# Nanobody variants against a Malassezia glutaredoxin-like protein

The target is a glutaredoxin-like protein from Malassezia: MARALSSCAQKPHLTLFTGTHCSLCDDMKEVLDTVRLTTPFTLALYNIRDDSAPNVKHWRRKYQYDIPVLHVRWGAARSEDDYGTELVRHRAEAGALAEALLRSRPSESQPSRV

Starting nanobody: QVQLQESGGGLVQPGGSLRLSCAASGFTSSNPIMSWVRQAPGEGREWVSSIIVRSGPPYYDDSVKGRFTIARDNVKNTLYLLMDSLKSDDTAVYYCTTMRTSRSSYKSEPVWGQGTQVTVSS

A model of the two together, with the target as the first chain:
Amino acid sequence: MARALSSCAQKPHLTLFTGTHCSLCDDMKEVLDTVRLTTPFTLALYNIRDDSAPNVKHWRRKYQYDIPVLHVRWGAARSEDDYGTELVRHRAEAGALAEALLRSRPSESQPSRV
Amino acid sequence: QVQLQESGGGLVQPGGSLRLSCAASGFTSSNPIMSWVRQAPGEGREWVSSIIVRSGPPYYDDSVKGRFTIARDNVKNTLYLLMDSLKSDDTAVYYCTTMRTSRSSYKSEPVWGQGTQVTVSS
């Protein structure tokens, strides 16, 4: 009954906004590889220099001077280009990123902390 | 050097309860996150629960929320996972893990325990 609902969208989905020839983007991918070892997520890359990417003019204008930018979405996508909300940009340390990822989870009806 | 050792696994019937423990040697309050991760035979690792040391709320995968409780005892350097209302889908090896910042590189890397088997079977 409710079992099927509890198994949907268990992992957060991350979108990393990247471009070509971006050493900081490569560094962020390495950080994400480390985080994934203890804190599972799905990952998609969004290349802002790919003219065929969905809504790329918007994201290029927004992020062309700021890549890498990492977004997180908890739960099902509302549309094909629902990339959630910004989590971090430029650089991250793996432990701090794992903490930020967990803290980004929407809090619904959770008991108060003791 | 952080070392982790899980215990408390076993065989239980559906609806049963278990308490897993993870003893840490070399554990310090500077390790900000401790987690439980499980792996069933032939499957990938599945995150179960995390707790951020000292001030963060506990976090749970949706499949275990309301049934499992993560807790940490800073005096004993022990992480717990209290599992209630166990189901056959909970059968797995349960690992505790944390991120440890290397002093030489200032980069975090994971530390894993050896795992403890939980089997839920009628």
């Amino acid at each position: 009954m409710a079992r099927a609902l509890s198994s949907c969208a268990q992992k957060p989905h991350l979108t990393l906004f990247t471009g070509t020839h971006c050493s900081l983007c490569d560094d962020m991918k390495e950080v994400l590889d480390t985080v994934r070892l203890t804190t599972p997520f799905t990952l998609a890359l969004y290349n802002i220099r790919d003219d065929s990417a969905p809504n790329v003019k918007h994201w290029r204008r927004k992020y062309q001077y700021d890549i890498p930018v990492l977004h997180v979405r908890w739960g099902a996508a509302r549309s094909e280009d629902d990339y959630g909300t910004e989590l971090v940009r430029h650089r991250a340390e793996a432990g701090a990123l794992a903490e930020a990822l967990l803290r980004s989870r929407p809090s619904e009806s959770q008991p108060s902390r003791v | 050097q952080v070392q982790l050792q899980e215990s408390g696994g076993g065989l239980v019937q559906p609806g049963g309860s278990l308490r897993l423990s993870c003893a840490a040697s070399g554990f310090t309050s500077s390790n900000p996150i401790m987690s439980w991760v499980r792996q069933a035979p032939g499957e990938g690792r599945e995150w179960v629960s995390s707790i951020i040391v000292r001030s963060g709320p506990p976090y749970y995968d949706d499949s275990v929320k309301g049934r499992f409780t993560i807790a940490r005892d800073n005096v004993k350097n022990t992480l717990y996972l209290l599992m209630d209302s166990l189901k056959s889908d909970d059968t797995a090896v349960y690992y505790c893990t944390t991120m440890r910042t290397s002093r030489s590189s200032y980069k975090s890397e994971p530390v894993w325990g050896q795992g403890t088997q939980v089997t839920v079977s009628s």

All structures are computer models, and their binding scores are predictions rather than measurements.

## Mutant 1

Binder Ile33 touches target Ala98, Glu99 and Leu102, Tyr59 meets target Leu102, and Ser108 hydrogen-bonds to target Glu93 and Gly95. What do the swaps p.Ile33Phe, p.Tyr59Glu and p.Ser108Arg do?

The mutant scores below the start, which remains the template, or running best. No reliable pose emerges to explain why.

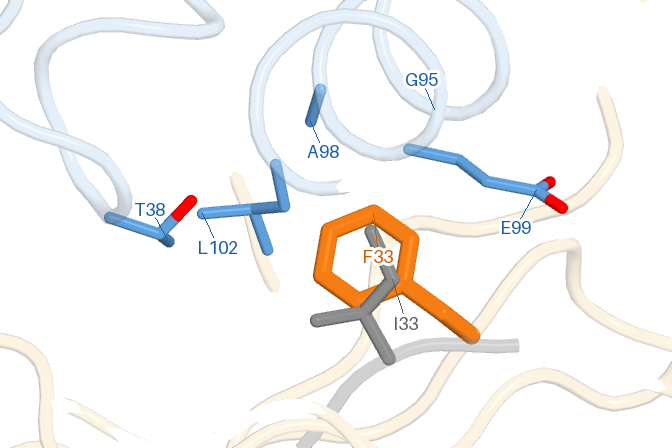
The p.Ile33Phe swap, old side chain gray and new orange, with target Ala98, Glu99 and Leu102 in blue. Throughout, dashed lines are the polar contacts of just the one model drawn; the discussion ignores those that don't recur across predictions.

## Mutant 2

Binder Pro32 grazes target Glu99, Thr97 touches target Thr38, and Met99 covers target Thr34, Thr38 and Gly95. How do p.Pro32Asn, p.Thr97His and p.Met99Ser fare?

They score far below the template, with no dependable pose. Losing methionine's long nonpolar chain may contribute.

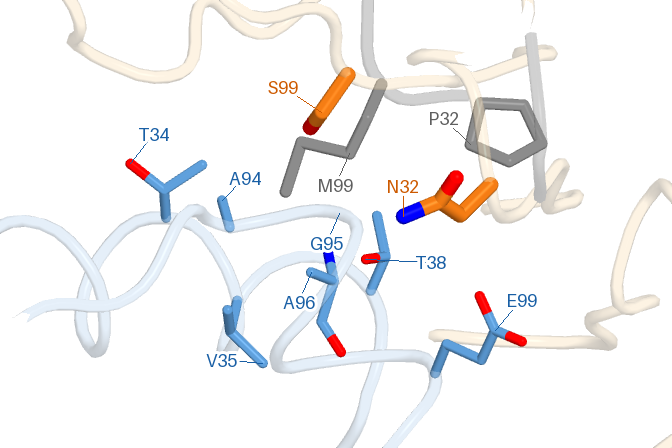
Swaps p.Met99Ser and p.Pro32Asn with target Thr34, Thr38 and Glu99.

## Mutant 3

Binder Pro32 brushes target Glu99, while Ile52 rests against target Glu99 and Arg103. What follows from p.Pro32Tyr and p.Ile52Ala?

This pair scores above the template and replaces it. Tyr32 finds no lasting contact, and Ala52 only skims target Glu99. The binder shifts, trading several contacts: Met99, for example, leaves target Thr34 and Thr38 for Ala94. The smaller alanine may permit this reseating.

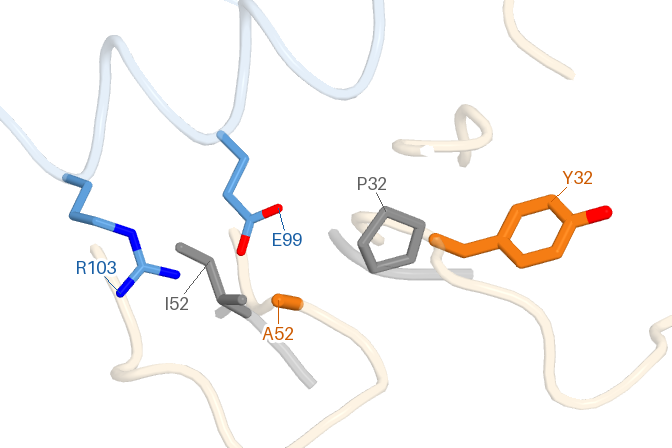
Swaps p.Ile52Ala and p.Pro32Tyr with target Glu99 and Arg103.

## Mutant 4

Binder Tyr59 lies against target Leu102 and Arg103, Tyr106 has no steady partner, and Pro110 meets target Thr34, Leu37 and Thr38. What about p.Tyr59Val, p.Tyr106Val and p.Pro110His?

The score falls far below the template's, and the pose is uncertain. Two packing patches may be disturbed at once.

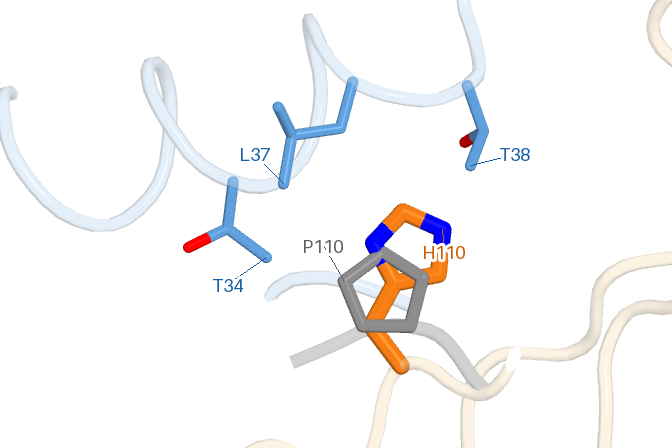
Swap p.Pro110His, overlaid on the earlier pose, with target Thr34, Leu37 and Thr38.

## Mutant 5

Binder Ile33 contacts target Ala98 and Glu99, Thr101 touches target Gly95, and Tyr106 is unengaged. Where do p.Ile33Leu, p.Thr101Ile and p.Tyr106Arg land?

They score above the template and carry forward. Leu33 keeps both partners, Ile101 adds target Ala96 and Glu99, and Arg106 grazes target Glu93. Broader packing along the helix may help.

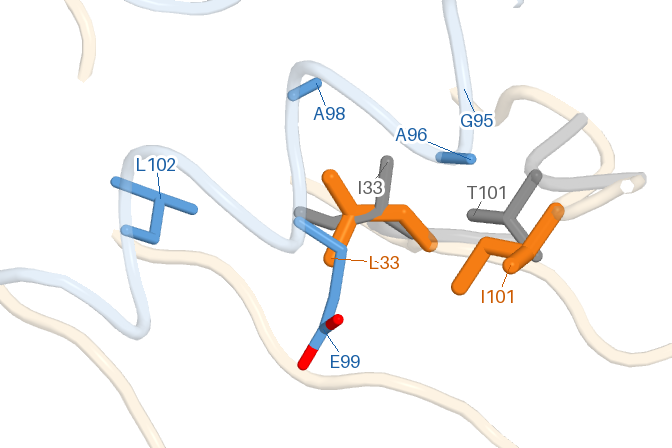
Swaps p.Ile33Leu and p.Thr101Ile with target Gly95, Ala96, Ala98 and Glu99.

## Mutant 6

Binder Pro57 lacks a steady contact, Tyr59 meets target Leu102 and Arg103, and Ile101 spans target Gly95, Ala96 and Glu99. What comes of p.Pro57Asp, p.Tyr59Trp and p.Ile101Thr?

Scoring above the template, this mutant takes its place. Asp57 forms a salt bridge with target Arg103, which also hydrogen-bonds to binder Ser55. Trp59 keeps the packing and hydrogen-bonds to target Leu102's backbone, while Thr101 gives up target Glu99. The new polar bonds plausibly anchor this end of the helix.

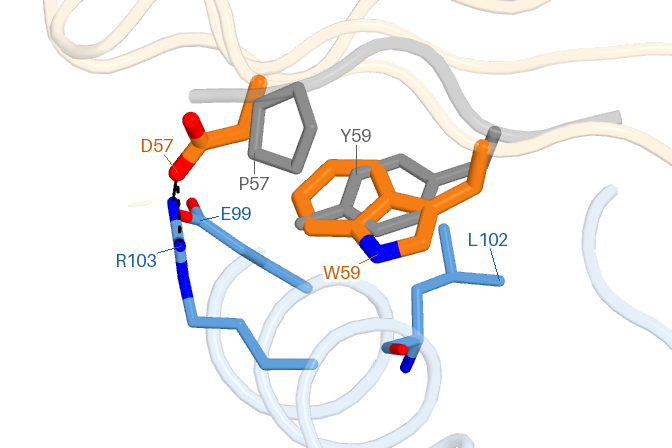
Swaps p.Tyr59Trp and p.Pro57Asp with target Leu102 and Arg103.

## Mutant 7

Binder Leu33 sits against target Ala98, Glu99 and Leu102, while Ser104 and Ser108 skim target Glu93. How do p.Leu33Tyr, p.Ser104Ile and p.Ser108Glu compare?

They score far below the template. Tyr33 retains only target Ala98, and Ile104 has no partner. Glu108 hydrogen-bonds to the target backbone but lies near target Glu93, suggesting charge repulsion alongside poorer packing.

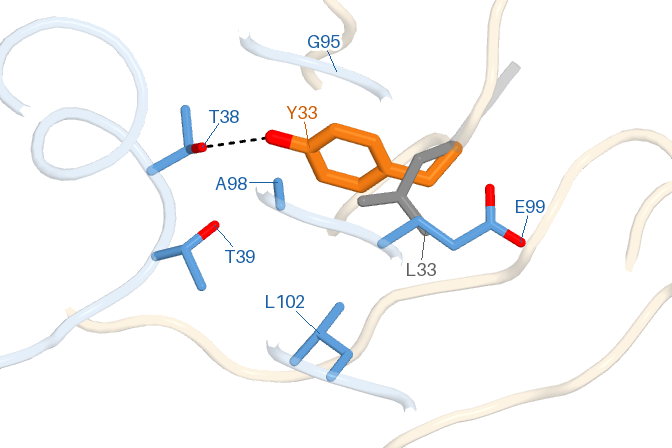
Swap p.Leu33Tyr with target Ala98, Glu99 and Leu102.

## Mutant 8

Binder Ser55 hydrogen-bonds to target Arg103, Arg100 brushes target Glu93, Gly95 and Ala96, and Ser102 is unengaged. What happens with p.Ser55Gly, p.Arg100Tyr and p.Ser102Thr?

The result scores far below the template. Gly55 bonds to target Arg103 through its backbone, while Tyr100 and Thr102 hold nothing steadily. The pose moves, breaking binder Asp57's salt bridge and Trp59's hydrogen bond, which probably outweighs contacts gained elsewhere.

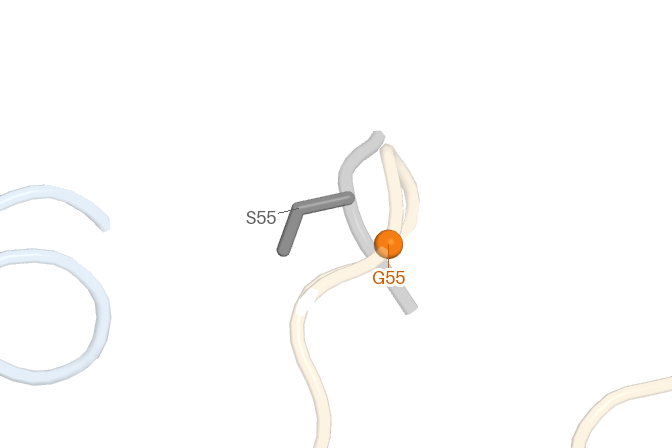
Swap p.Ser55Gly, with the old binder overlaid on the new pose.

## Mutant 9

Binder Leu33 covers target Ala98, Glu99 and Leu102, Ser55 bonds to target Arg103, and the binder's own Arg103 grazes target Glu93. What do p.Leu33Lys, p.Ser55Tyr and p.Arg103Gln bring?

They score far below the template and yield no trustworthy pose. Burying lysine's charge against a largely nonpolar patch could be costly.

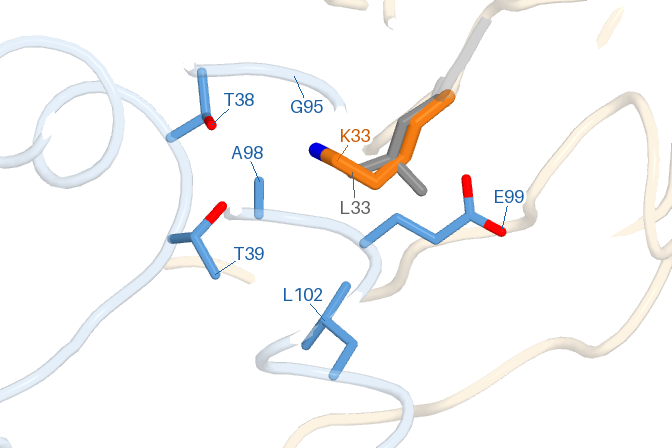
Swap p.Leu33Lys, overlaid on the earlier pose, with target Ala98, Glu99 and Leu102.

## Mutant 10

Binder Thr97 touches target Thr38, Thr101 meets target Gly95 and Ala96, and Ser108 skims target Glu93. How do p.Thr97Gln, p.Thr101Met and p.Ser108Arg perform?

Their score is far below the template's. Gln97 keeps its partner and Arg108 forms a salt bridge with target Glu93, but Met101 disengages and binder Met99 loses target Thr38 and Gly95. The bridge apparently cannot replace that packing.

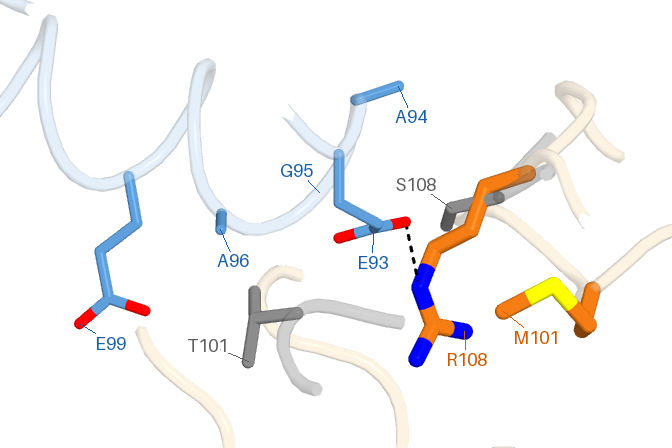
Swaps p.Ser108Arg and p.Thr101Met with target Glu93, Gly95 and Ala96.

## Mutant 11

Binder Trp59 holds target Leu102 and Arg103, Ser104 brushes target Glu93, and Lys107 pairs with target Glu30. What follows p.Trp59Met, p.Ser104Tyr and p.Lys107Asp?

This mutant scores far below the template. Met59 keeps only its packing against target Leu102, and neither Tyr104 nor Asp107 engages. The lost ring, hydrogen bond and salt bridge may all contribute.

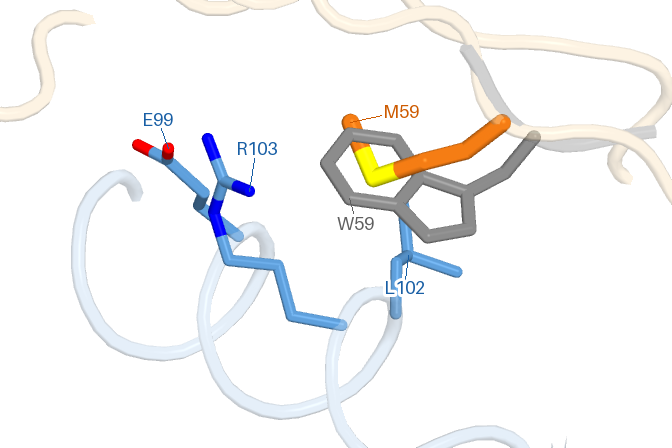
Swap p.Trp59Met with target Leu102 and Arg103.

## Mutant 12

Binder Leu33 contacts target Ala98, Glu99 and Leu102, Ala52 grazes target Glu99 and Arg103, and Ser108 skims target Glu93. What about p.Leu33Gly, p.Ala52Lys and p.Ser108Thr?

Together they score far below the template, without a credible pose. Glycine may leave a gap while lysine crowds the helix.

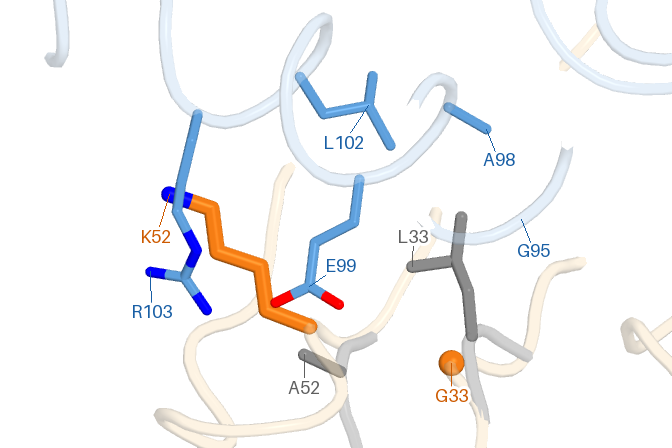
Swaps p.Leu33Gly and p.Ala52Lys, overlaid on the earlier pose, with target Glu99, Leu102 and Arg103.

## Mutant 13

Binder Thr97 meets target Thr38, Met99 spans target Thr38, Ala94 and Gly95, and Glu109 brushes target Thr34. Where do p.Thr97Gln, p.Met99Thr and p.Glu109Asn lead?

The score drops far below the template's. In a shifted pose, Gln97 retains its partner, Thr99 makes only glancing contacts and Asn109 disengages. Threonine seems too short to bridge the two helices.

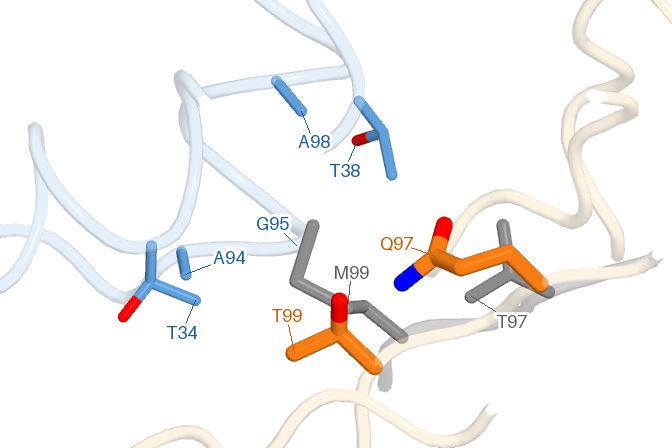
Swaps p.Met99Thr and p.Thr97Gln with target Thr38, Ala94 and Gly95.

## Mutant 14

Binder Ala52 lightly touches target Glu99 and Arg103, while Ser104 and Ser108 graze target Glu93. How do p.Ala52Ile, p.Ser104Gly and p.Ser108Gly fare?

They score below the template. Ile52 presses against target Glu99 and Gly104's backbone bonds to target Glu93, but binder Lys107 loses its salt bridge. Two glycines may loosen the loop.

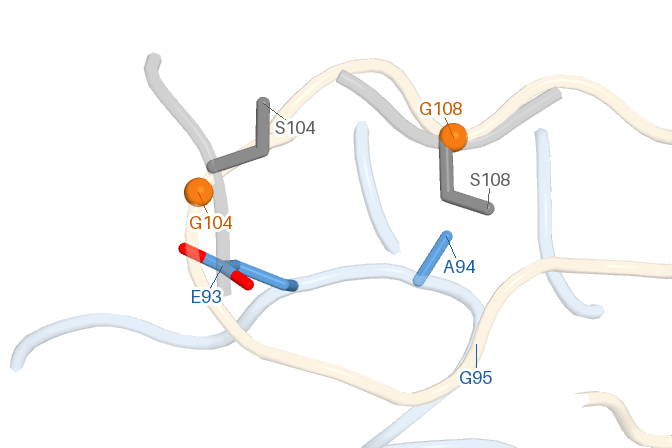
Swaps p.Ser108Gly and p.Ser104Gly with target Glu93, Ala94 and Gly95.

## Mutant 15

Binder Met99 lies across target Thr38, Ala94 and Gly95, and Ser108 skims target Thr34 and Glu93 through Gly95. What do p.Met99Tyr and p.Ser108Arg change?

The pair scores below the template. Tyr99 packs widely and hydrogen-bonds to target Val35 and Thr38, while Arg108 grazes target Thr34. The binder shifts and its Thr101 loses target Gly95 and Ala96, so the ring may gain contacts at a neighbour's expense.

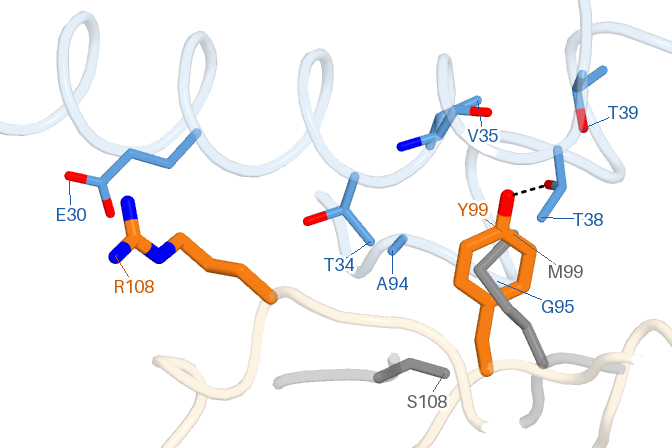
Swaps p.Met99Tyr and p.Ser108Arg with target Thr34, Val35 and Thr38.

## Mutant 16

Binder Trp59 covers target Leu102 and Arg103, Ser104 brushes target Glu93, and Lys107 bridges to target Glu30. What results from p.Trp59Tyr, p.Ser104Thr and p.Lys107His?

This combination scores below the template. Tyr59 preserves the packing without the hydrogen bond, Thr104 and His107 lack partners, and binder Ser55 and Asp57 lose their bonds to target Arg103. These polar losses probably matter.

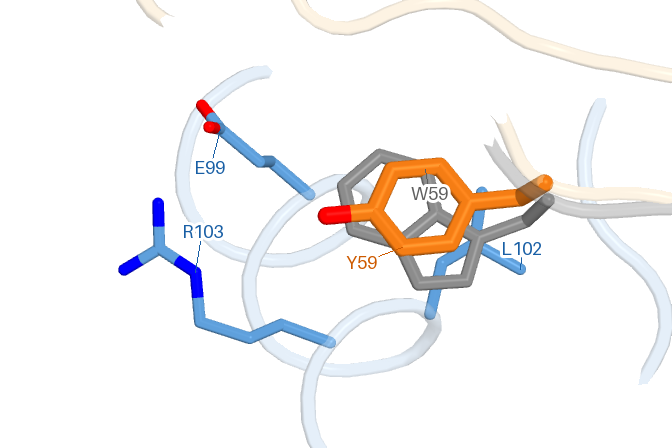
Swap p.Trp59Tyr with target Leu102 and Arg103.

## Mutant 17

Binder Leu33 and Trp59 share target Leu102, while Ser102 has no regular partner. How do p.Leu33Tyr, p.Trp59Gly and p.Ser102Phe turn out?

They score far below the template, and the pose is unresolved. Disrupting both contacts with that leucine is a plausible cause.

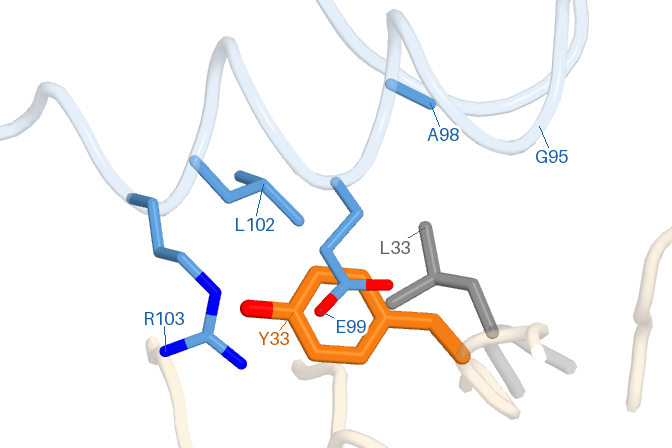
Swap p.Leu33Tyr, overlaid on the earlier pose, with target Ala98, Glu99 and Leu102.

## Mutant 18

Binder Ser55 bonds to target Arg103, Met99 touches target Thr38, Ala94 and Gly95, and Ser108 grazes target Glu93. What happens with p.Ser55Gly, p.Met99Leu and p.Ser108Thr?

The score lands far below the template's. Gly55 only brushes its partner, Leu99 trades target Gly95 for Val35, and Thr108 hydrogen-bonds to target Glu93. As in mutant 8, the binder shifts and its Asp57 and Trp59 lose their polar bonds, suggesting that Ser55 supports them.

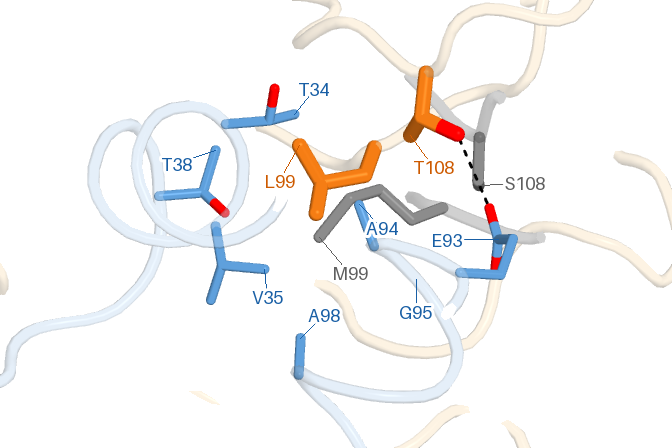
Swaps p.Met99Leu and p.Ser108Thr with target Val35, Thr38, Glu93 and Ala94.

## Mutant 19

Binder Ser104 and Arg106 both skim target Glu93. What do p.Ser104Asp and p.Arg106Gln do?

They score about level with the template, which stays. Both new residues still only graze target Glu93, and contacts gained nearby bring no clear benefit. These positions appear peripheral.

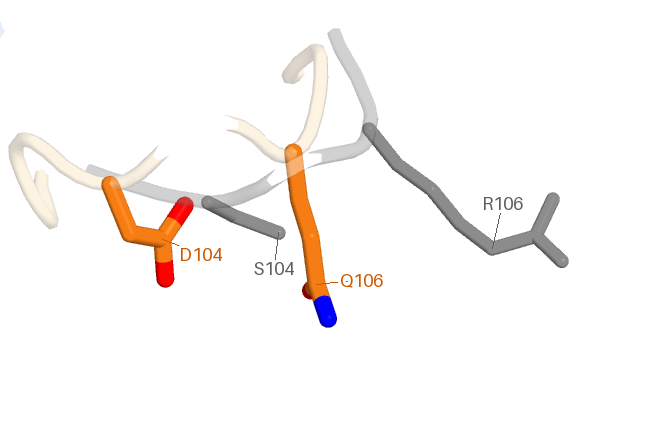
Swaps p.Arg106Gln and p.Ser104Asp.

## What the target wants

Mutant 6 is the best overall, scoring far above the start with a confidently modelled interface. It carries p.Pro32Tyr, p.Ile33Leu, p.Ile52Ala, p.Pro57Asp, p.Tyr59Trp and p.Tyr106Arg.

Its sequence: QVQLQESGGGLVQPGGSLRLSCAASGFTSSNYLMSWVRQAPGEGREWVSSIAVRSGDPWYDDSVKGRFTIARDNVKNTLYLLMDSLKSDDTAVYYCTTMRTSRSSRKSEPVWGQGTQVTVSS

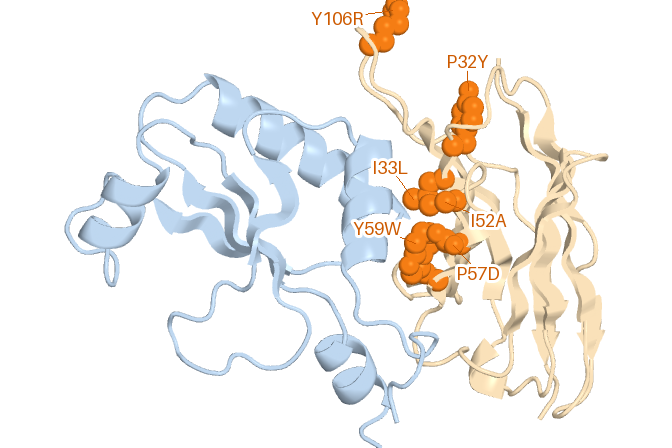
The final complex, target pale blue and binder pale orange, with side chains that differ from the start as orange spheres.

No swap is tested alone, so individual preferences are inferences. Around target Leu102 and Arg103, the predictions favor a binder with a medium aliphatic residue at 33, a small one at 52, and Ser55, Asp57 and Trp59 combining polar bonds with aromatic packing. Across target Thr38 and Ala94 through Ala96, they favor long, flexible Met99 flanked by compact Thr97 and Thr101, with isoleucine also tolerated at 101.

The favored binder also keeps Lys107 paired with target Glu30, Pro110 and Trp112 against target Leu37 and Thr38, Trp47 against target Pro40 and Leu102, and Tyr60 and Asp62 bonded to target Arg105. The predictions disfavor binders with an aromatic residue, lysine or glycine at 33, no ring at 59, or replacements for Ser55, Met99 or Ser108, even when those add local contacts.